Scientist: The target is a Sel1 repeat family protein from Turicimonas: MQNPLLSLLFLSCFAFSVSHASTGDEAVAKHREGKFEEAEQIAKQACENNDAKGCFYLGFKLQQESKPEESNKYYEKACGLNFAVGCLSLANNYRQGLGVNRDPEVSIRFYQRACDLGETLACSHLRK

The starting design is a 64-residue minibinder: QEEEEENEAEIQFMEKQAEAIKEEDDDDDKLFLKAQLKQYVEFMKIYNPELKEQAEKIFESVLN

Predicted starting complex, target first:
């Protein structure tokens, strides 16, 4: 309390260090309110905290922005967190070479995982 | 009212994607487009659950 300028500087660093614990449900709430930039920032932190909904949000939004390489990184994380549609999305992109080098063998592995997680459309891709 | 207009735009977008699937002649391209629509439908079910039933109905229209 002797130097208020030092306190303000520490508060700024502290605010970054203890920002809200973000969840995919919080990103959902912000998205439904139309606060899309805020929703994206929350989803990024949620994904860093291993929330699959947050990862899927980022993957989907980046895909909509025509950034498939970055999108696939988030889909891969969502898939690793057992989010079936993340696996389906990544499998689809490996099949077509969207944001990754085309690799049908890798694609089949991700379709299989999506199918095992209950995504029935992915099972259809396995029956070629 | 503003929320309703955004919901209608999202429905129309999904309907346009479904129509593109129905117009596609290549079976492999159809499966690719169906997977893309499924992504959007699952996004809506989570992030705009008001549209859940309508999004599911639109997706079901391209399963046959």
């Amino acid at each position: 309390m002797q130097n208020p300028l030092l306190s303000l500087l520490f508060l700024s660093c502290f605010a970054f260090s203890v920002s809200h614990a973000s969840t995919g449900d919080e990103a959902v709430a912000k998205h439904r309110e139309g606060k899309f930039e805020e929703a994206e920032q929350i989803a990024k932190q949620a994904c860093e905290n291993n929330d699959a909904k947050g990862c899927f949000y980022l993957g989907f939004k980046l895909q909509q922005e025509s950034k498939p390489e970055e999108s696939n990184k988030y889909y891969e994380k969502a898939c690793g967190l057992n989010f079936a549609v993340g696996c389906l999305s990544l499998a689809n992109n490996y099949r077509q070479g969207l944001g990754v080098n085309r690799d049908p063998e890798v694609s089949i592995r991700f379709y299989q995982r999506a199918c095992d997680l209950g995504e029935t459309l992915a099972c259809s891709h396995l029956r070629k | 009212q503003e929320e309703e207009e955004e919901n209608e735009a999202e429905i129309q977008f999904m309907e346009k994607q479904a129509e593109a699937i129905k117009e596609e002649d290549d079976d492999d391209d159809k499966l690719f487009l169906k997977a893309q629509l499924k992504q959007y439908v699952e996004f809506m079910k989570i992030y705009n659950p008001e549209l859940k039933e309508q999004a599911e109905k639109i997706f079901e229209s391209v399963l046959n």

Where do they meet?

Colleague: The binder's second helix lies across a mostly helical target surface. Target F56, Y57, F60, V85 and L88 offer hydrophobic contacts, flanked by charged residues such as R32, R95 and E119. Every structure and outcome here is computed, not measured. Each variant is compared with the template, the best design so far.

Scientist: Binder Y40 touches target F60, and binder F43 sits against target H31, F56, Y57 and F60. Y40→W with F43→H: good idea or bad idea?

Colleague: Bad idea; predicted binding drops. The variant has no reliable pose. Histidine may be too polar for that aromatic patch, or tryptophan too bulky, but their effects can't be separated.

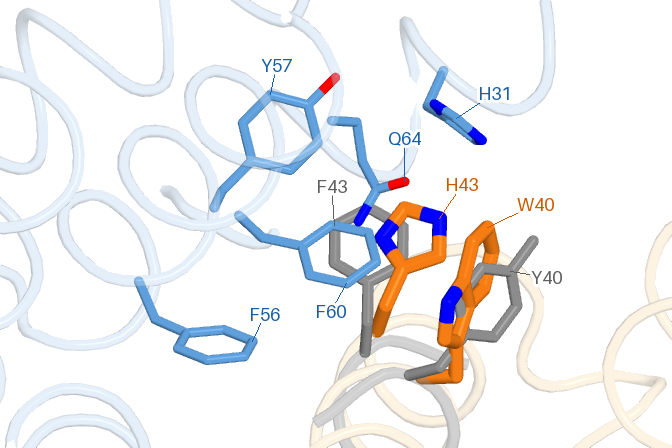
Binder F43→H and Y40→W near target H31, F56, Y57 and F60, with old side chains gray, new ones orange and target residues blue. Dashes in these pictures mark polar contacts in a single prediction; a bond that most other predictions lack is treated as absent in the text.

Scientist: Binder K38 touches target L88 and forms a salt bridge with E119, while binder I46 contacts target K53 and F83. Do K38→G and I46→T together improve binding?

Colleague: No, a large predicted regression, and the placement is uncertain. Glycine removes the charge and tends to destabilize helices, while threonine offers less hydrophobic surface. Either could be responsible.

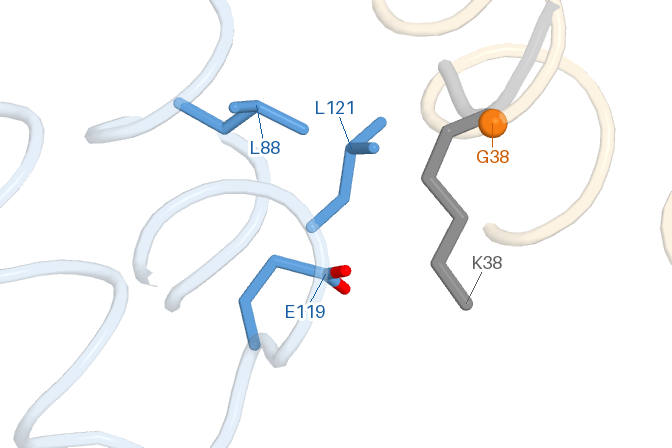
Binder K38→G, overlaid on the template's pose, near target L88, E119 and L121.

Scientist: What happens with F43→V alone, at that aromatic patch?

Colleague: Nothing much; predicted binding is roughly unchanged. The binder shifts, and valine meets target F36, F56, Y57 and F60. Contacts elsewhere come and go, so repositioning may compensate for the missing ring.

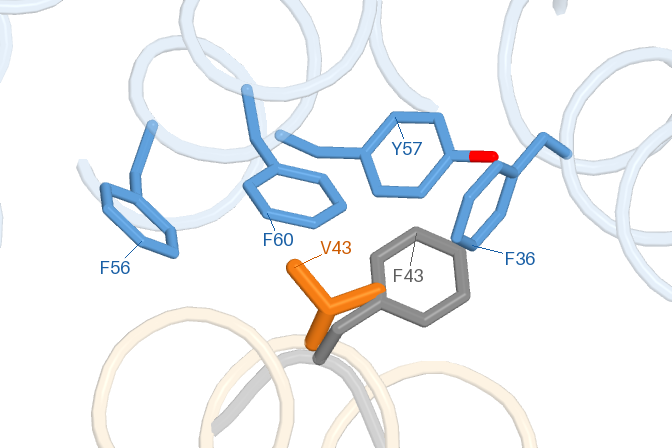
Binder F43→V near target F36, F56, Y57 and F60, with the template overlaid on the variant's pose.

Scientist: Back to binder I46, against target K53 and F83. Does I46→Q weaken binding?

Colleague: Yes, it is predicted to, and no dependable pose emerges. A polar amide is probably a poor substitute for isoleucine against a phenyl ring and the carbon chain of a lysine.

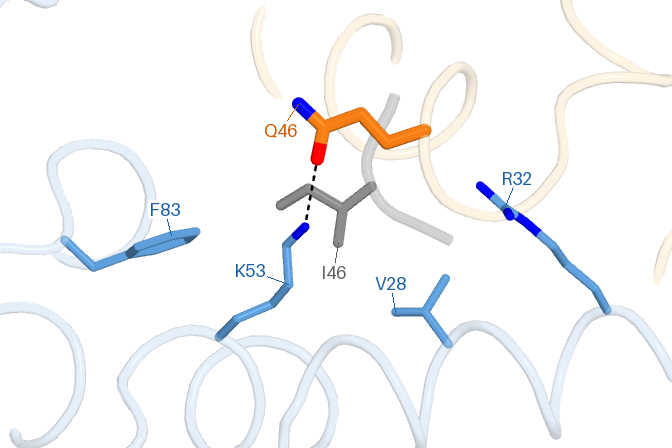
Binder I46→Q near target V28, R32, K53 and F83.

Scientist: How does Y40→R, at the contact with target F60, stack up against the template?

Colleague: Ahead of it in the predictions, so this becomes the template. Arginine still touches F60, and binder F32 gains a contact with target R95. Arginine's flat, charged tip can lie against an aromatic ring while staying hydrated, which may help, though the contacts don't establish why it wins.

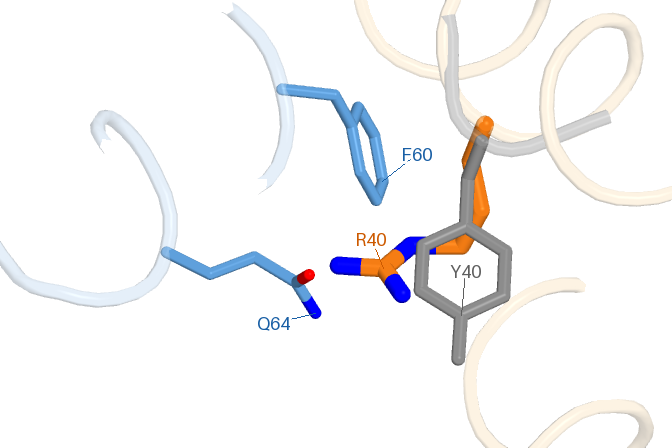
Binder Y40→R near target F60 and Q64.

Scientist: Binder Y47 touches target A27, V28, H31 and Y57 and hydrogen-bonds to the backbone of K53. Is Y47→I predicted to be an improvement?

Colleague: Yes, an improvement, and it joins R40 in the template. Isoleucine keeps target V28, H31 and Y57, and its backbone hydrogen-bonds to target R32. Binder E3 gains a salt bridge with R32, and binder F43 and I46 reach target K61 and F56 respectively, although binder F32 loses target R95. The smaller side chain may let this end of the helix settle better.

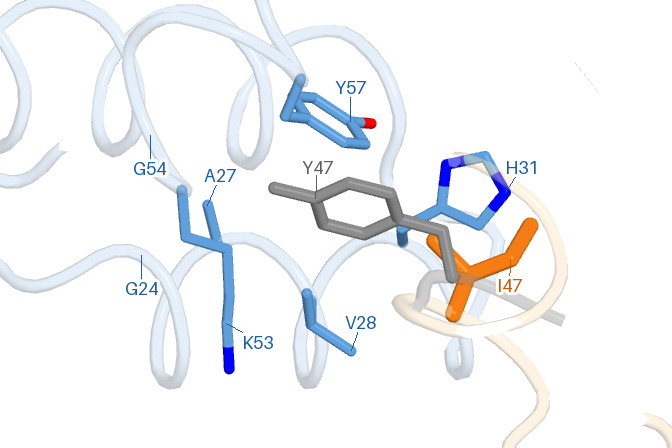
Binder Y47→I near target V28, H31, K53 and Y57.

Scientist: Binder R40 rests on target F60, and binder I46 now on target K53 and F56. R40→K with I46→F: good or bad?

Colleague: Bad; modelled affinity falls. Lysine keeps F60, and phenylalanine keeps both partners and adds target F83, while binder N48 loses a hydrogen bond to target R32. The contacts don't clearly explain the decline or say which swap causes it.

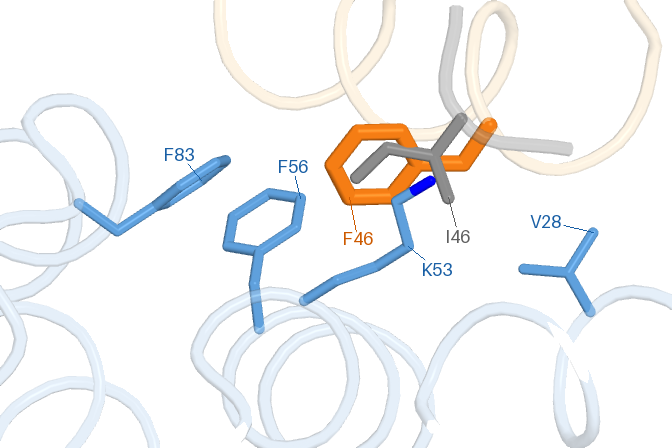
Binder I46→F near target V28, K53, F56 and F83.

Scientist: Binder F32 lies against target N92 and Q96. Does F32→Y represent an improvement?

Colleague: No; predicted binding is neither better nor worse, and the template stays. Tyrosine touches the same residues, so the ring seems to do the work, with little use for the hydroxyl.

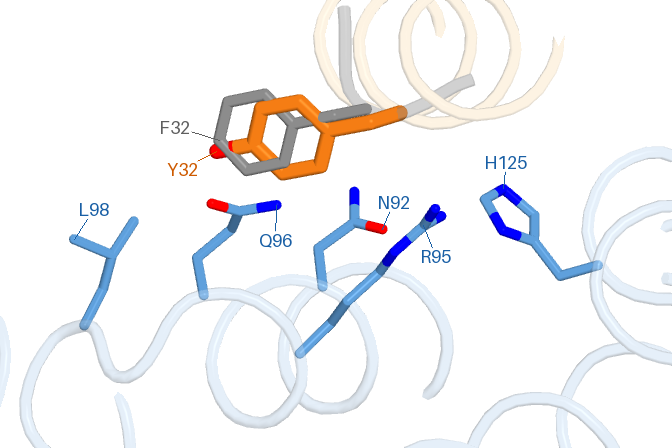
Binder F32→Y near target N92, R95 and Q96.

Scientist: Binder Q36 only grazes target N92. What happens with Q36→M?

Colleague: Nothing really; computed binding is about the same. Methionine brushes target Q63 and N92, probably too lightly for its hydrophobicity to matter.

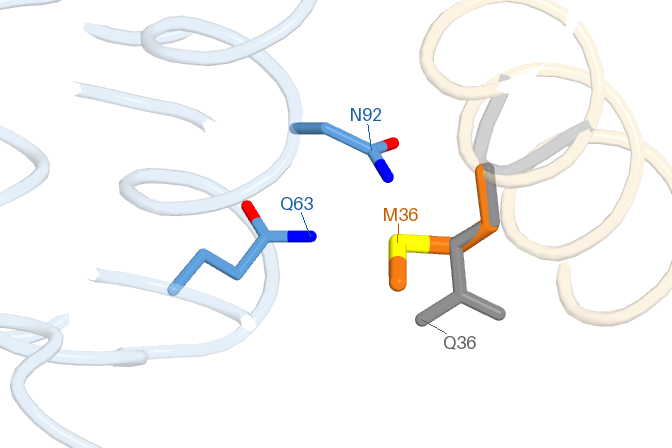
Binder Q36→M near target Q63 and N92.

Scientist: Does K38→E weaken binding? That's the binder lysine touching target L88 and paired with E119.

Colleague: Yes, according to the prediction. The binder shifts, and glutamate keeps L88 and hydrogen-bonds to target N92 and H125. But the salt bridge is gone, and binder E42 ends up near target E119, like charge against like. The new hydrogen bonds apparently can't make up for the poorer charge match.

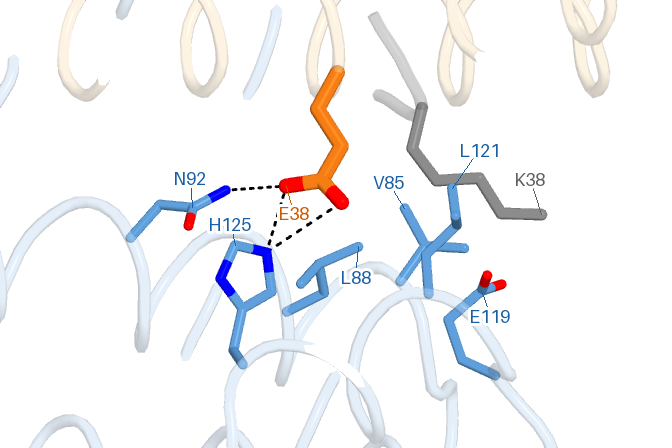
Binder K38→E near target L88, N92, E119 and H125.

Scientist: Binder Q39 touches target F60 and S89 and hydrogen-bonds to Q63 and S89. Binder E42 lies on target F56 and V85. How does Q39→I with E42→T compare with the template?

Colleague: It comes out ahead in the modelling, and both swaps carry forward. Isoleucine gives up the hydrogen bonds but contacts target F56, F60, V85, L88 and S89. Threonine keeps F56 and V85 and adds F83. Binder D29 also gains a salt bridge with target R95. Less polar side chains plausibly suit this hydrophobic center, though neither swap can take the credit alone.

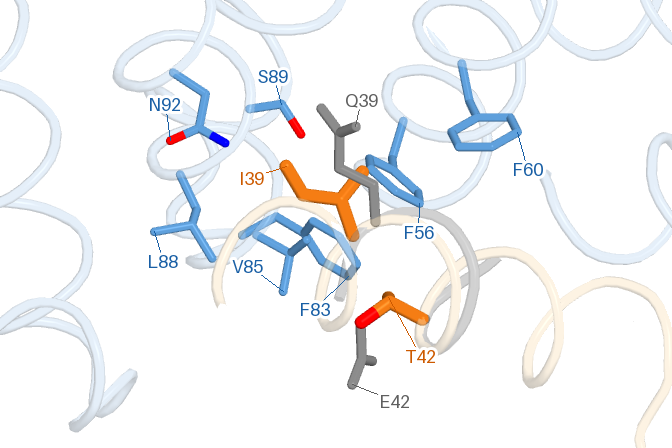
Binder Q39→I and E42→T near target F56, F60, F83, V85, L88 and S89.

Scientist: Binder N48, in a loop, makes only glancing contact with target R32. Is N48→Q predicted to improve on the template?

Colleague: No, roughly equal. Glutamine also just skims R32, so lengthening the amide side chain seems to change little.

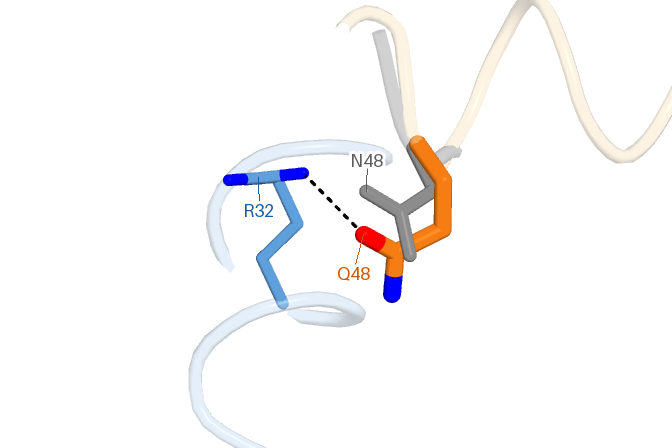
Binder N48→Q near target R32.

Scientist: Binder K34 hardly reaches target L121, while binder I39 sits in that hydrophobic center. K34→I with I39→M: good idea or bad?

Colleague: Bad idea; expected affinity drops. I34 does settle against L121, but M39 touches target F60, Y75 and S89, abandoning F56, V85 and L88. Binder F43 loses target F56 too. Flexible methionine may fill the center less well than branched isoleucine, though K34→I could also contribute.

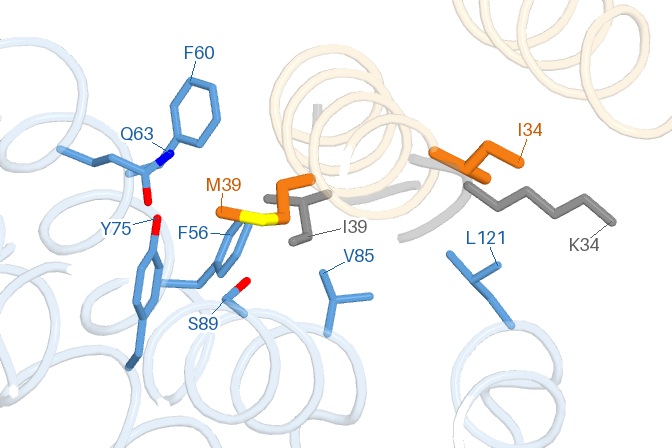
Binder I39→M and K34→I near target F56, F60, Y75, V85, S89 and L121.

Scientist: Binder A35 sits against target L88. Does A35→S improve binding?

Colleague: No; the prediction is level with the template. Serine keeps L88 and adds a hydrogen bond to target H125, while binder F32 loses its backbone hydrogen bond to target N92. The gains and losses may cancel.

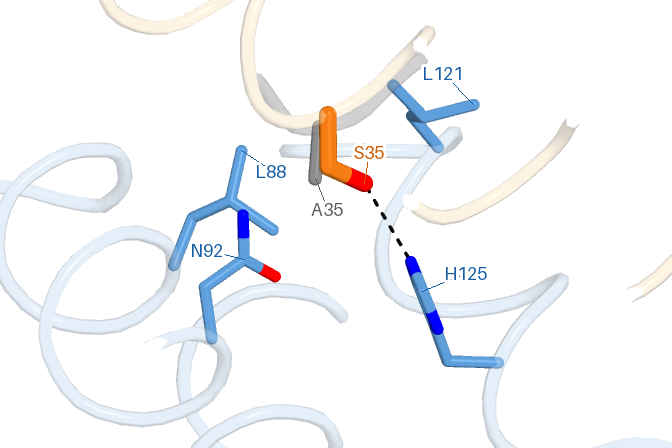
Binder A35→S near target L88, N92, L121 and H125.

Scientist: Binder L31 touches target H125, and binder I39 spans target F56, F60, V85, L88 and S89. What happens with L31→I and I39→Y?

Colleague: Predicted binding gets much weaker. I31 keeps H125 and adds target S124. Y39 hydrogen-bonds to target N92 and the backbone of L88, but loses F56 and V85. Binder D28 and F32 also lose contacts with target R95. Tyrosine may be too large to seat there, although the swap at 31 can't be excluded as a cause.

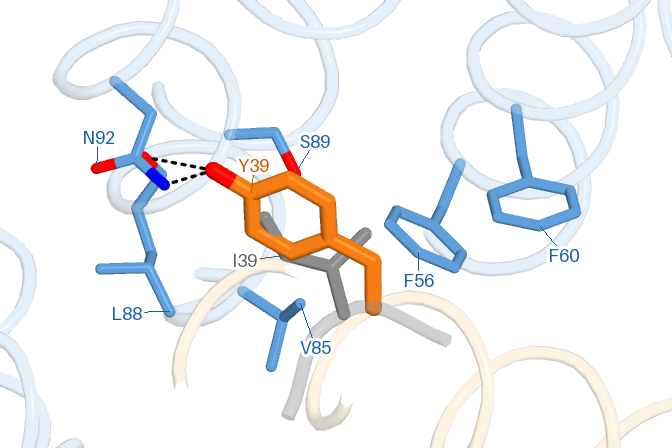
Binder I39→Y near target F56, F60, V85, L88, S89 and N92.

Scientist: Does combining A35→S and N48→Q weaken binding? The originals rest on target L88 and graze target R32, respectively.

Colleague: No, modelled binding looks unaffected. S35 again hydrogen-bonds to target H125, and Q48 now does so to target R32. Binder F32 and K38 lose some contacts, however, which may offset those bonds.

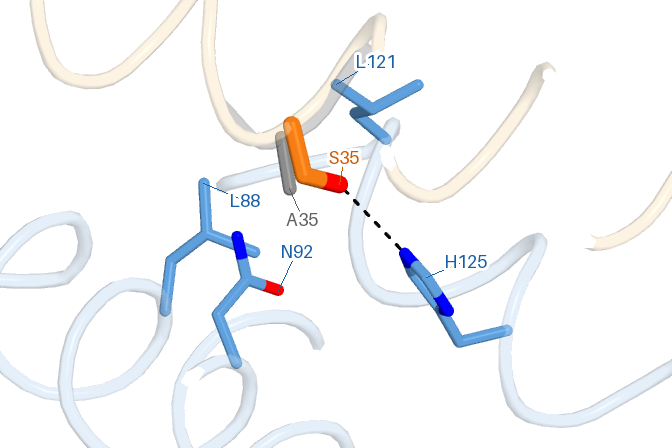
Binder A35→S near target L88, N92, L121 and H125.

Scientist: Which design is best overall?

Colleague: The one carrying Y40→R, Y47→I, Q39→I and E42→T. It is predicted to bind far better than the start, with a confidently modelled interface. Its sequence is: QEEEEENEAEIQFMEKQAEAIKEEDDDDDKLFLKAQLKIRVTFMKIINPELKEQAEKIFESVLN

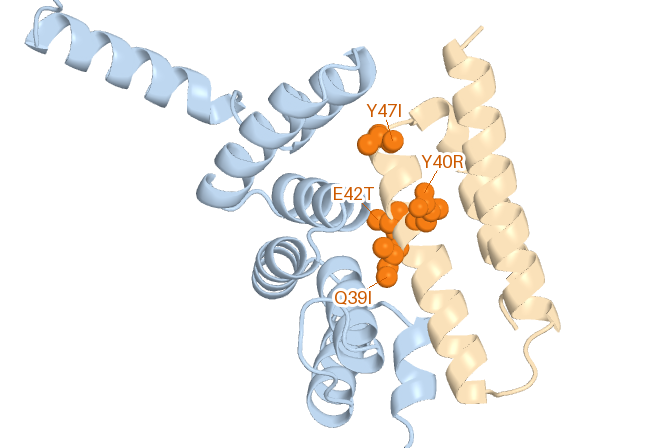
The whole final complex, target pale blue and binder pale orange, with side chains that differ from the start as orange spheres.

Scientist: So what does this target want from a binder?

Colleague: The predictions favor a helix presenting compact, largely hydrophobic side chains. Binder I39 and T42, favored as a pair, cover the patch around target F56 and V85. Binder 43 takes phenylalanine or valine against target Y57 and F60, and isoleucine suits both 46, by target K53 and F56, and 47, by target H31 and Y57.

Around that core, they favor a positive charge at binder 38 for target E119, and arginine over tyrosine at 40, beside target F60. Either aromatic tried at binder 32 fits against target N92 and Q96, as does either small residue at 35 against target L88. Binder 36 and 48 tolerate the swaps tried.

They argue against glutamate at binder 38 and glutamine at 46 and, less certainly because those swaps came in pairs, against methionine or tyrosine at 39. Extra hydrogen bonds alone bring no predicted gain, so keep the hydrophobic fit and the charge pairing first.